Q: The target is a bacterial acyl-CoA-binding protein, with this sequence: MSLIEEFTNAQERVKVLVERPDNLALLQLYSLFKQATAGDASTGKKPGMLDFVAKAKYEAWEAHQGKTKDQAMTEYIALVGELEGKNLK

The starting design is a nanobody: DVQLVESGGGSVQAGGSLRLSCAASGRTLSIGAYAWFRQAPGKEREFVVAINLLGDRTSYADSVKGRFTISVDNAKDTVYLQMNSLKPEDTAVYYCAAHDVLIDSDAIYDYWGLGTQVTVSS

The two are predicted to dock like this:
Amino acid sequence: MSLIEEFTNAQERVKVLVERPDNLALLQLYSLFKQATAGDASTGKKPGMLDFVAKAKYEAWEAHQGKTKDQAMTEYIALVGELEGKNLK
Amino acid sequence: DVQLVESGGGSVQAGGSLRLSCAASGRTLSIGAYAWFRQAPGKEREFVVAINLLGDRTSYADSVKGRFTISVDNAKDTVYLQMNSLKPEDTAVYYCAAHDVLIDSDAIYDYWGLGTQVTVSS
Repeated sequence: MSLIEEFTNAQERVKVLVERPDNLALLQLYSLFKQATAGDASTGKKPGMLDFVAKAKYEAWEAHQGKTKDQAMTEYIALVGELEGKNLK
Repeated sequence: DVQLVESGGGSVQAGGSLRLSCAASGRTLSIGAYAWFRQAPGKEREFVVAINLLGDRTSYADSVKGRFTISVDNAKDTVYLQMNSLKPEDTAVYYCAAHDVLIDSDAIYDYWGLGTQVTVSS
């Protein structure tokens, strides 16, 4: 299975998680996805400072600056696997 | 993905109280904020209150501060709006809205309910 196929598969698996990821994990799922698909945050639109949620999402994305799309895909896949492991008994 | 259904609206005399509910269903695991908006006839939709689940922060419009309280029961995926000391100017359709952390869009709220009517008579 190619990296892109694994990344696509992980996106589908996130939709059927049994338990809500904690807030850090949710922000990492978003931010790794953005880094993997759009690259560095410096190429994106900065959010206004009045929206706390949008600011948190942008800052999480910005923390991945310089990470390659392939590396972000790999880390996203690993995170989804970790979250699935926490849900298993 | 997510559906929001409001309930608990109705008619009440000024000074009275109502409690609105918003039941979320579907893929709710990535919701990061809930909000209530309202729209009176002939007016633009206005912000009432939001609760940010990522940072445990609430924000109230000045017009409702001290009278309205938002809360969330995460086990039931249900948002509440307790409305006390109601005034005729609170008469509106009240809408529940939700933000999905995993959606990347320019819209702040990704899901909206169809609304519930609140009527406050003097």

How does it sit on the target?

A: All structures and binding effects here are computed from modelled interfaces, not measured. Numbering is sequential along each chain, not by an antibody scheme.

In CDR1, R27 rests against target K15, and L29 lies along target L17, E19 and R20. Binder L29 and I31 make backbone hydrogen bonds to that R20. In CDR2, N52 meets target V53, L53 and L54 make backbone hydrogen bonds to target N23, and L54 leans on target N23 and L27.

In CDR3, H99 touches target V53, V101 meets target L26 and K57, and L102 sits against target L29 and Y30. H99 and the backbone at V101 and I103 hydrogen-bond to target K57, while D104 forms a salt bridge with target K34. This design is the first reference, the running best that each step builds on and is compared with.

Q: Is binding to the target enhanced by the L102N variant?

A: No, it is predicted to be greatly diminished. Leucine lies against target L29 and Y30, whereas the asparagine variant cannot be placed reliably. A polar amide probably pays to shed water and gains little from this hydrophobic surface. The reference stays.

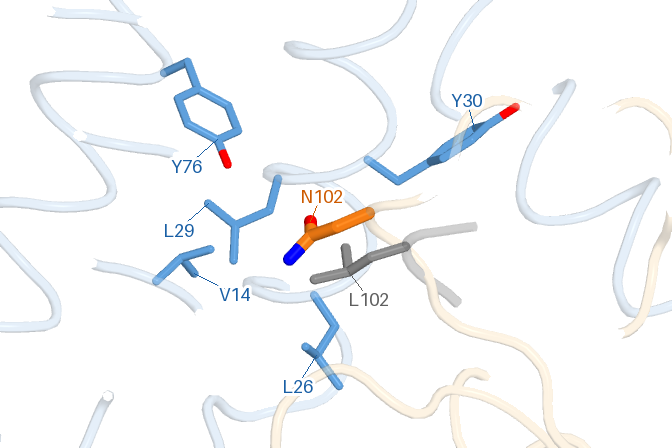
L102N near target L26, L29 and Y30, with the old side chain gray, the new one orange and target residues blue. Here and below, any dashes link polar atoms that lie close in one sampled model; the text goes by what most predictions agree on, which may be fewer bonds.

Q: How is the thermodynamic favourability of binding affected by H99K with L102I?

A: It is predicted to go up sharply, and this becomes the reference. I102 keeps target L29 and trades Y30 for V14 and L26. K99 still touches target V53, but loses histidine's hydrogen bond to target K57 and puts a like charge beside it.

Elsewhere, binder D100 gains a backbone hydrogen bond to K57, binder L29 reaches target V18, V101 shifts its packing from target K57 to L27, and N52 eases off target V53. Better hydrophobic fit may outweigh the repulsion, but neither substitution can be credited alone.

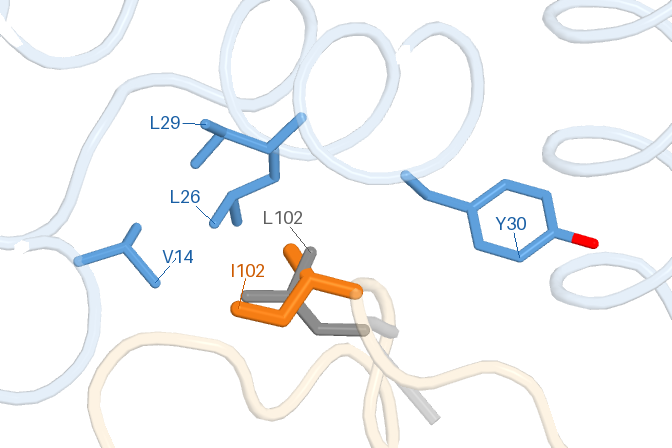
L102I beside target V14, L26, L29 and Y30.

Q: How would you describe the impact of L53M with D104N on binding?

A: Strongly negative, most likely, with no dependable binding mode predicted. In the reference, L53 only grazes target R20 and N23, while D104 rests against target F33 and K34. A neutral amide cannot keep the salt bridge to K34, which may contribute, though the methionine could also be responsible.

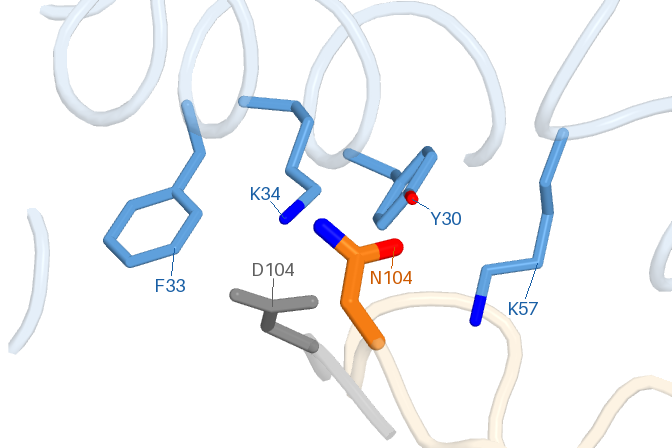
D104N laid onto the earlier design's pose, near target F33 and K34.

Q: Does G32L enhance binding?

A: No, predicted binding is much diminished. G32 lies at the fringe of target R20 and V53, and with leucine no convincing complex emerges. There may be no room for the side chain, or CDR1 may need glycine's backbone freedom.

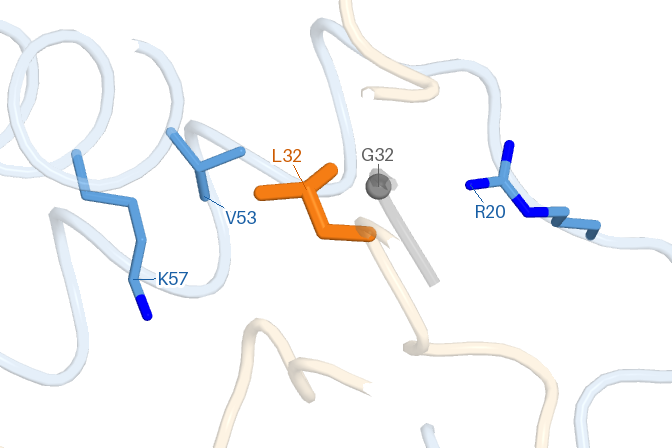
G32L with target R20, V53 and K57.

Q: What happens to the favourability of binding with I102Y?

A: It goes down steeply in the prediction. I102 nestles against target V14, L26 and L29, while the tyrosine variant finds no clear placement. The ring and its hydroxyl are probably too bulky for a site that accepts leucine and isoleucine.

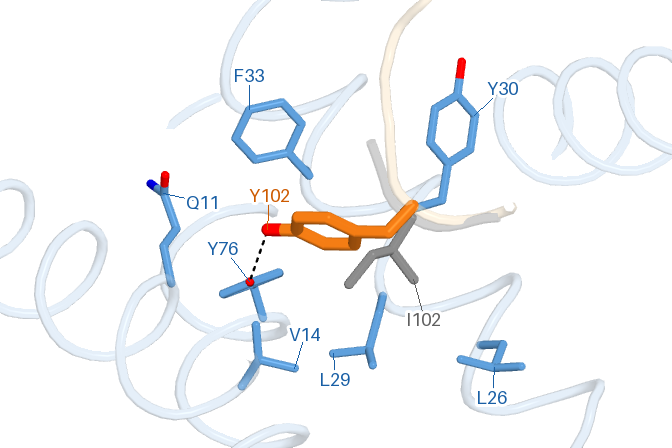
I102Y among target V14, L26, L29 and Y30.

Q: What is the impact of I102R?

A: Very negative, by prediction. Isoleucine's same hydrophobic contacts give way to an uncertain pose. Arginine would bring a long, charged side chain among nonpolar ones, which is presumably costly.

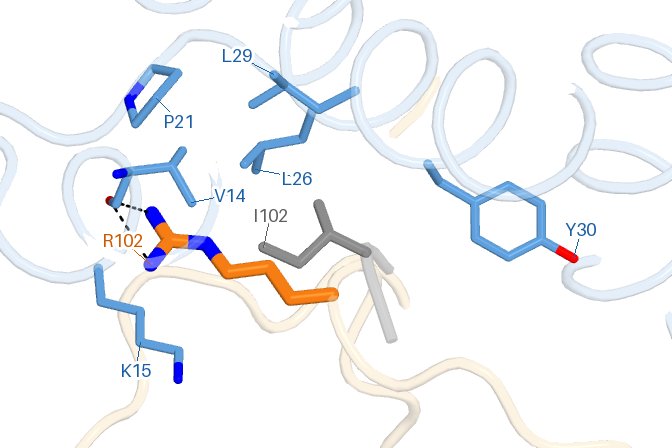
I102R near target V14, L26, L29 and Y30.

Q: Is binding enhanced by I102N together with I108F?

A: No, it is expected to be far weaker, and the complex cannot be modelled with confidence. I102 occupies the hydrophobic patch, whereas I108 merely brushes target D51. The earlier result for asparagine alone points to position 102, although the effect of I108F is not isolated.

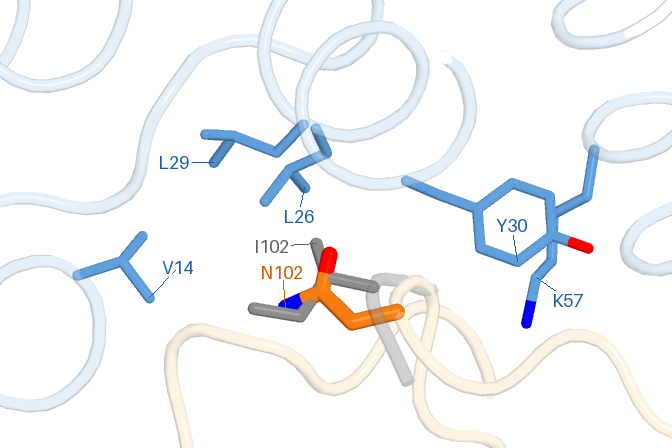
I102N laid onto the earlier design's pose, near target V14, L26 and L29.

Q: How does L53D affect the favourability of binding?

A: The computed favourability falls a long way. L53 has only glancing contact with target R20 and N23, yet the aspartate variant has no trustworthy pose, despite the arginine nearby. Those light contacts do not explain so large a loss; perhaps leucine helps shape CDR2.

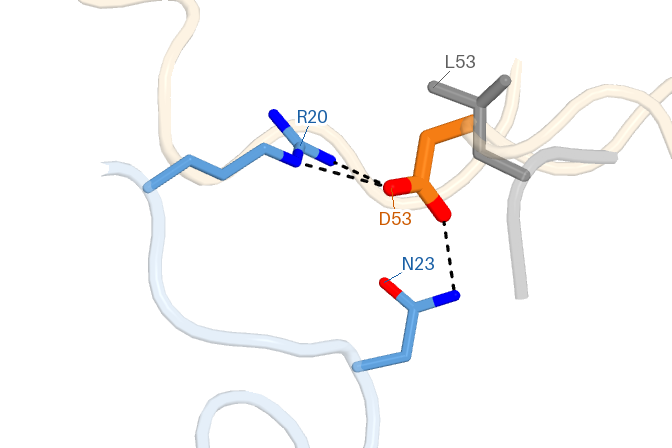
L53D beside target R20 and N23.

Q: How would you describe the impact of I108R?

A: Positive, the predictions suggest, and it joins the reference. Arginine, like isoleucine, only skims target D51, and binder I102 loses its contact with target V14. Longer-range attraction to the acidic D51 is plausible, but no salt bridge appears, so the contacts leave the gain unexplained.

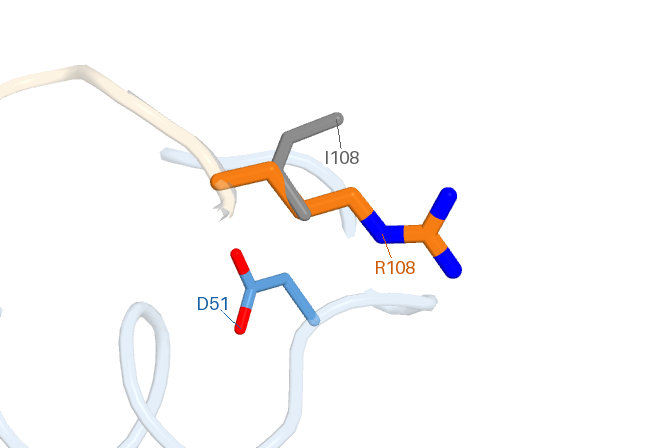
I108R near target D51.

Q: Is binding enhanced by G55S?

A: Yes, it is predicted to be enhanced, and S55 is carried forward. Glycine lightly touches target F52, and serine has no consistent target contact. The interface offers no direct explanation, though serine might make CDR2 less floppy.

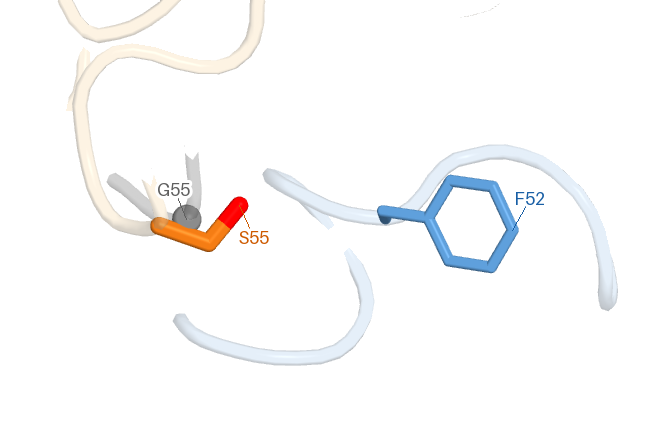
G55S near target F52.

Q: How does the favourability of binding respond to L54Y?

A: It is predicted to drop heavily. L54 sits against target N23 and V53, with a backbone hydrogen bond to N23. With tyrosine, the binder's position becomes uncertain. The larger, rigid ring may not fit while that bond is maintained.

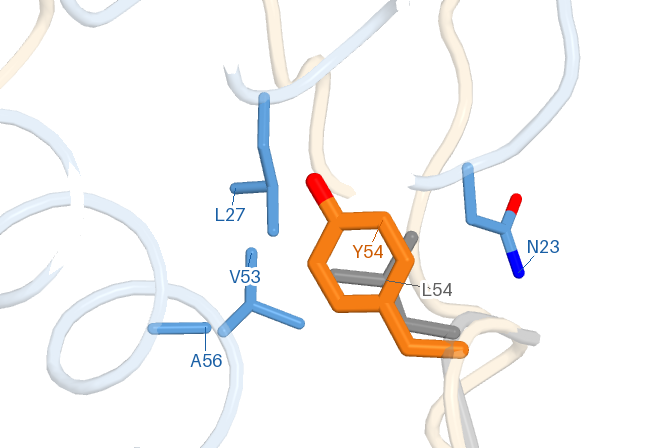
L54Y among target N23, L27, V53 and A56.

Q: What impact do L29T and D104N have together?

A: Negative, most likely, according to the models. Binder L29 spans target V18, E19 and R20; threonine retains only R20, including the backbone hydrogen bond. N104 leans on target F33 and replaces the salt bridge to K34 with a hydrogen bond.

Binder I102 regains target V14, and R27's charge is no longer close to target K15, but these changes do not compensate. Reduced packing and the lost charge pair could each contribute.

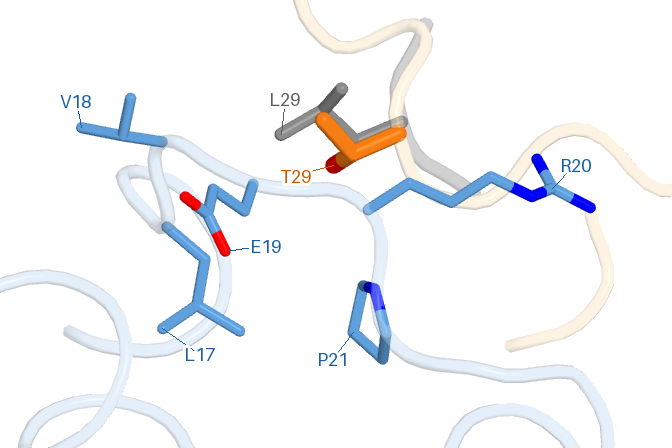
Binder L29T alongside target V18, E19 and R20.

Q: Does the S30N variant bind better?

A: No, modelled binding is diminished. Serine and asparagine both make only faint contact with target R20 and L26, so the contacts do not reveal why.

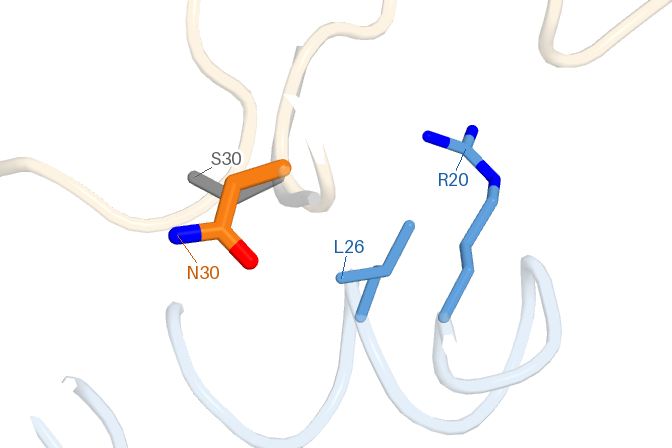
S30N near target R20 and L26.

Q: How is the favourability of binding affected by N52L with R108F?

A: It is computed to go down greatly. Both positions start with marginal contacts, and afterwards L52 presses against target F52 and F108 against target D51. Meanwhile binder L29 loses target V18, and the close approach of charges between R27 and target K15 disappears. Added contact need not help: a nonpolar ring against a carboxylate may be a poor exchange for arginine, though N52L could share the blame.

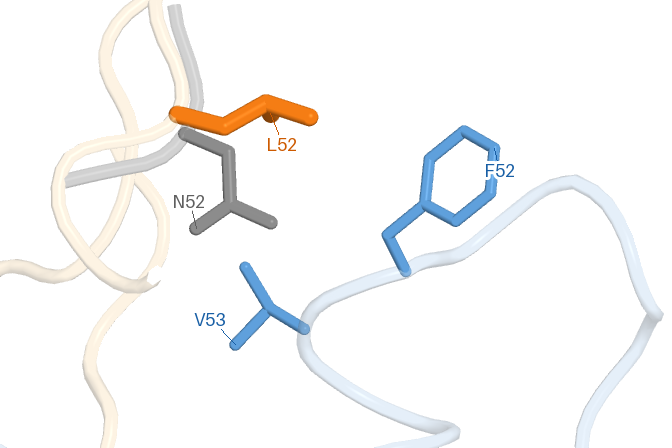
Binder N52L beside target F52 and V53.

Q: How would you describe the impact of L54V?

A: Negative, as predicted from the modelled interface. Leucine's packing against target N23 and V53 and its backbone hydrogen bond give way to slight contact with target N23, L27 and A56. The charges of binder R27 and target K15 also separate. Valine seems too short where tyrosine seems too large.

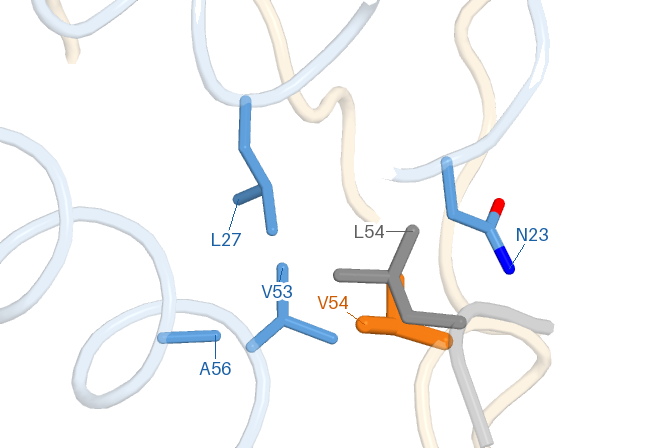
L54V among target N23, L27, V53 and A56.

Q: Is binding enhanced by S55G with R108L?

A: No, it is predicted to be greatly diminished. Neither residue at 55 holds a lasting target contact, while L108 settles against target D51, which arginine only skims. Binder R27's charge again parts from target K15. The pair removes the serine and arginine that each helped separately, so both losses probably matter.

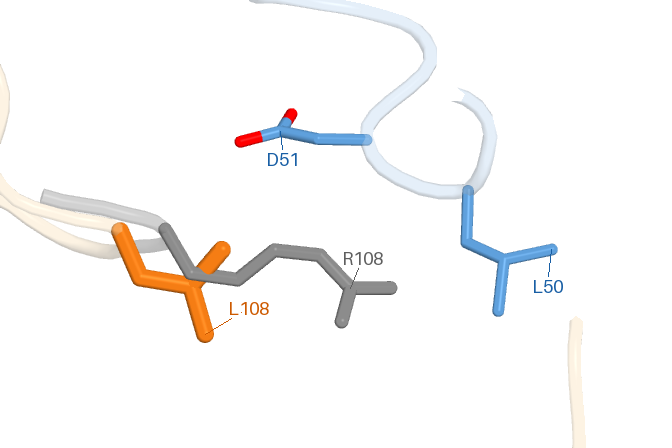
R108L near target L50 and D51.

Q: What does K99P do to the favourability of binding?

A: It goes down sharply in the prediction. K99 rests on target V53 despite the like charge of target K57 nearby, and the proline variant has no credible placement. Proline restricts the backbone and lacks an amide hydrogen, so it may distort the stretch of CDR3 that holds K57.

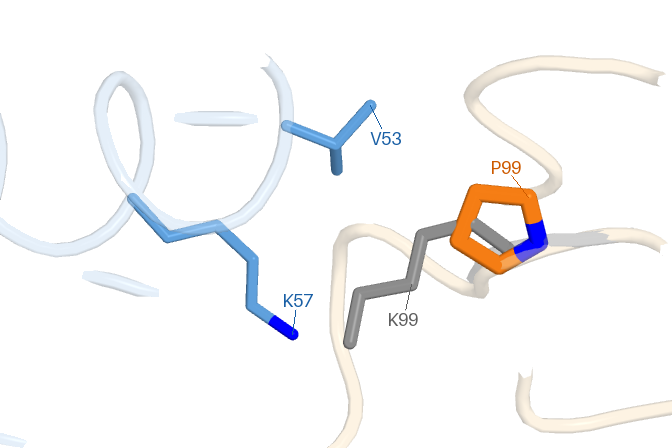
K99P beside target V53 and K57.

Q: Which design comes out best overall?

A: The one carrying G55S, H99K, L102I and I108R. It is predicted to bind far better than the start, with a confidently modelled interface. Its sequence is: DVQLVESGGGSVQAGGSLRLSCAASGRTLSIGAYAWFRQAPGKEREFVVAINLLSDRTSYADSVKGRFTISVDNAKDTVYLQMNSLKPEDTAVYYCAAKDVIIDSDARYDYWGLGTQVTVSS

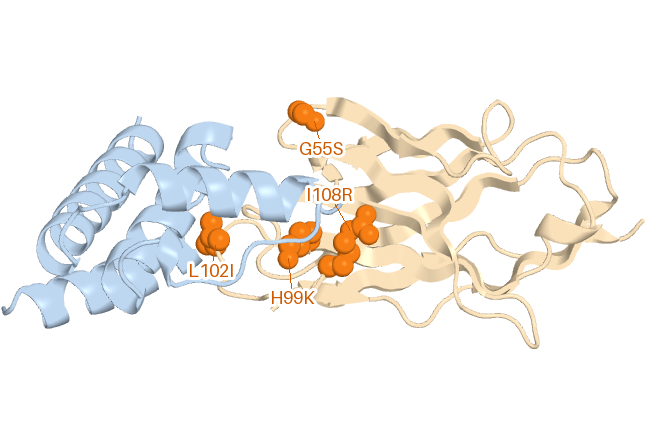
The whole final complex, with the target pale blue, the binder pale orange and side chains that differ from the start as orange spheres.

Q: What does this target want from a binder?

A: The predictions favor a medium-sized aliphatic residue at binder position 102, against target L26 and L29, with V101 beside it on target L26 and L27. Around them, the backbone at 100, 101 and 103 holds target K57, K99 meets target V53, and an acidic D104 pairs with target K34, although its replacement is only seen alongside other substitutions.

In the other loops, they favor leucine at 54, against target N23 and V53, and probably at 29, along target V18 to R20, supported by backbone hydrogen bonds to target N23 and R20. At the edges, binder S55 and R108 help despite little contact, and S30, G32 and L53 are best retained.

They argue against polar, charged or aromatic residues at 102, a shorter or bulkier side chain at 54, bulk at 32, an acid at 53, proline at 99 and, less certainly, a hydrophobic residue at 108 facing target D51.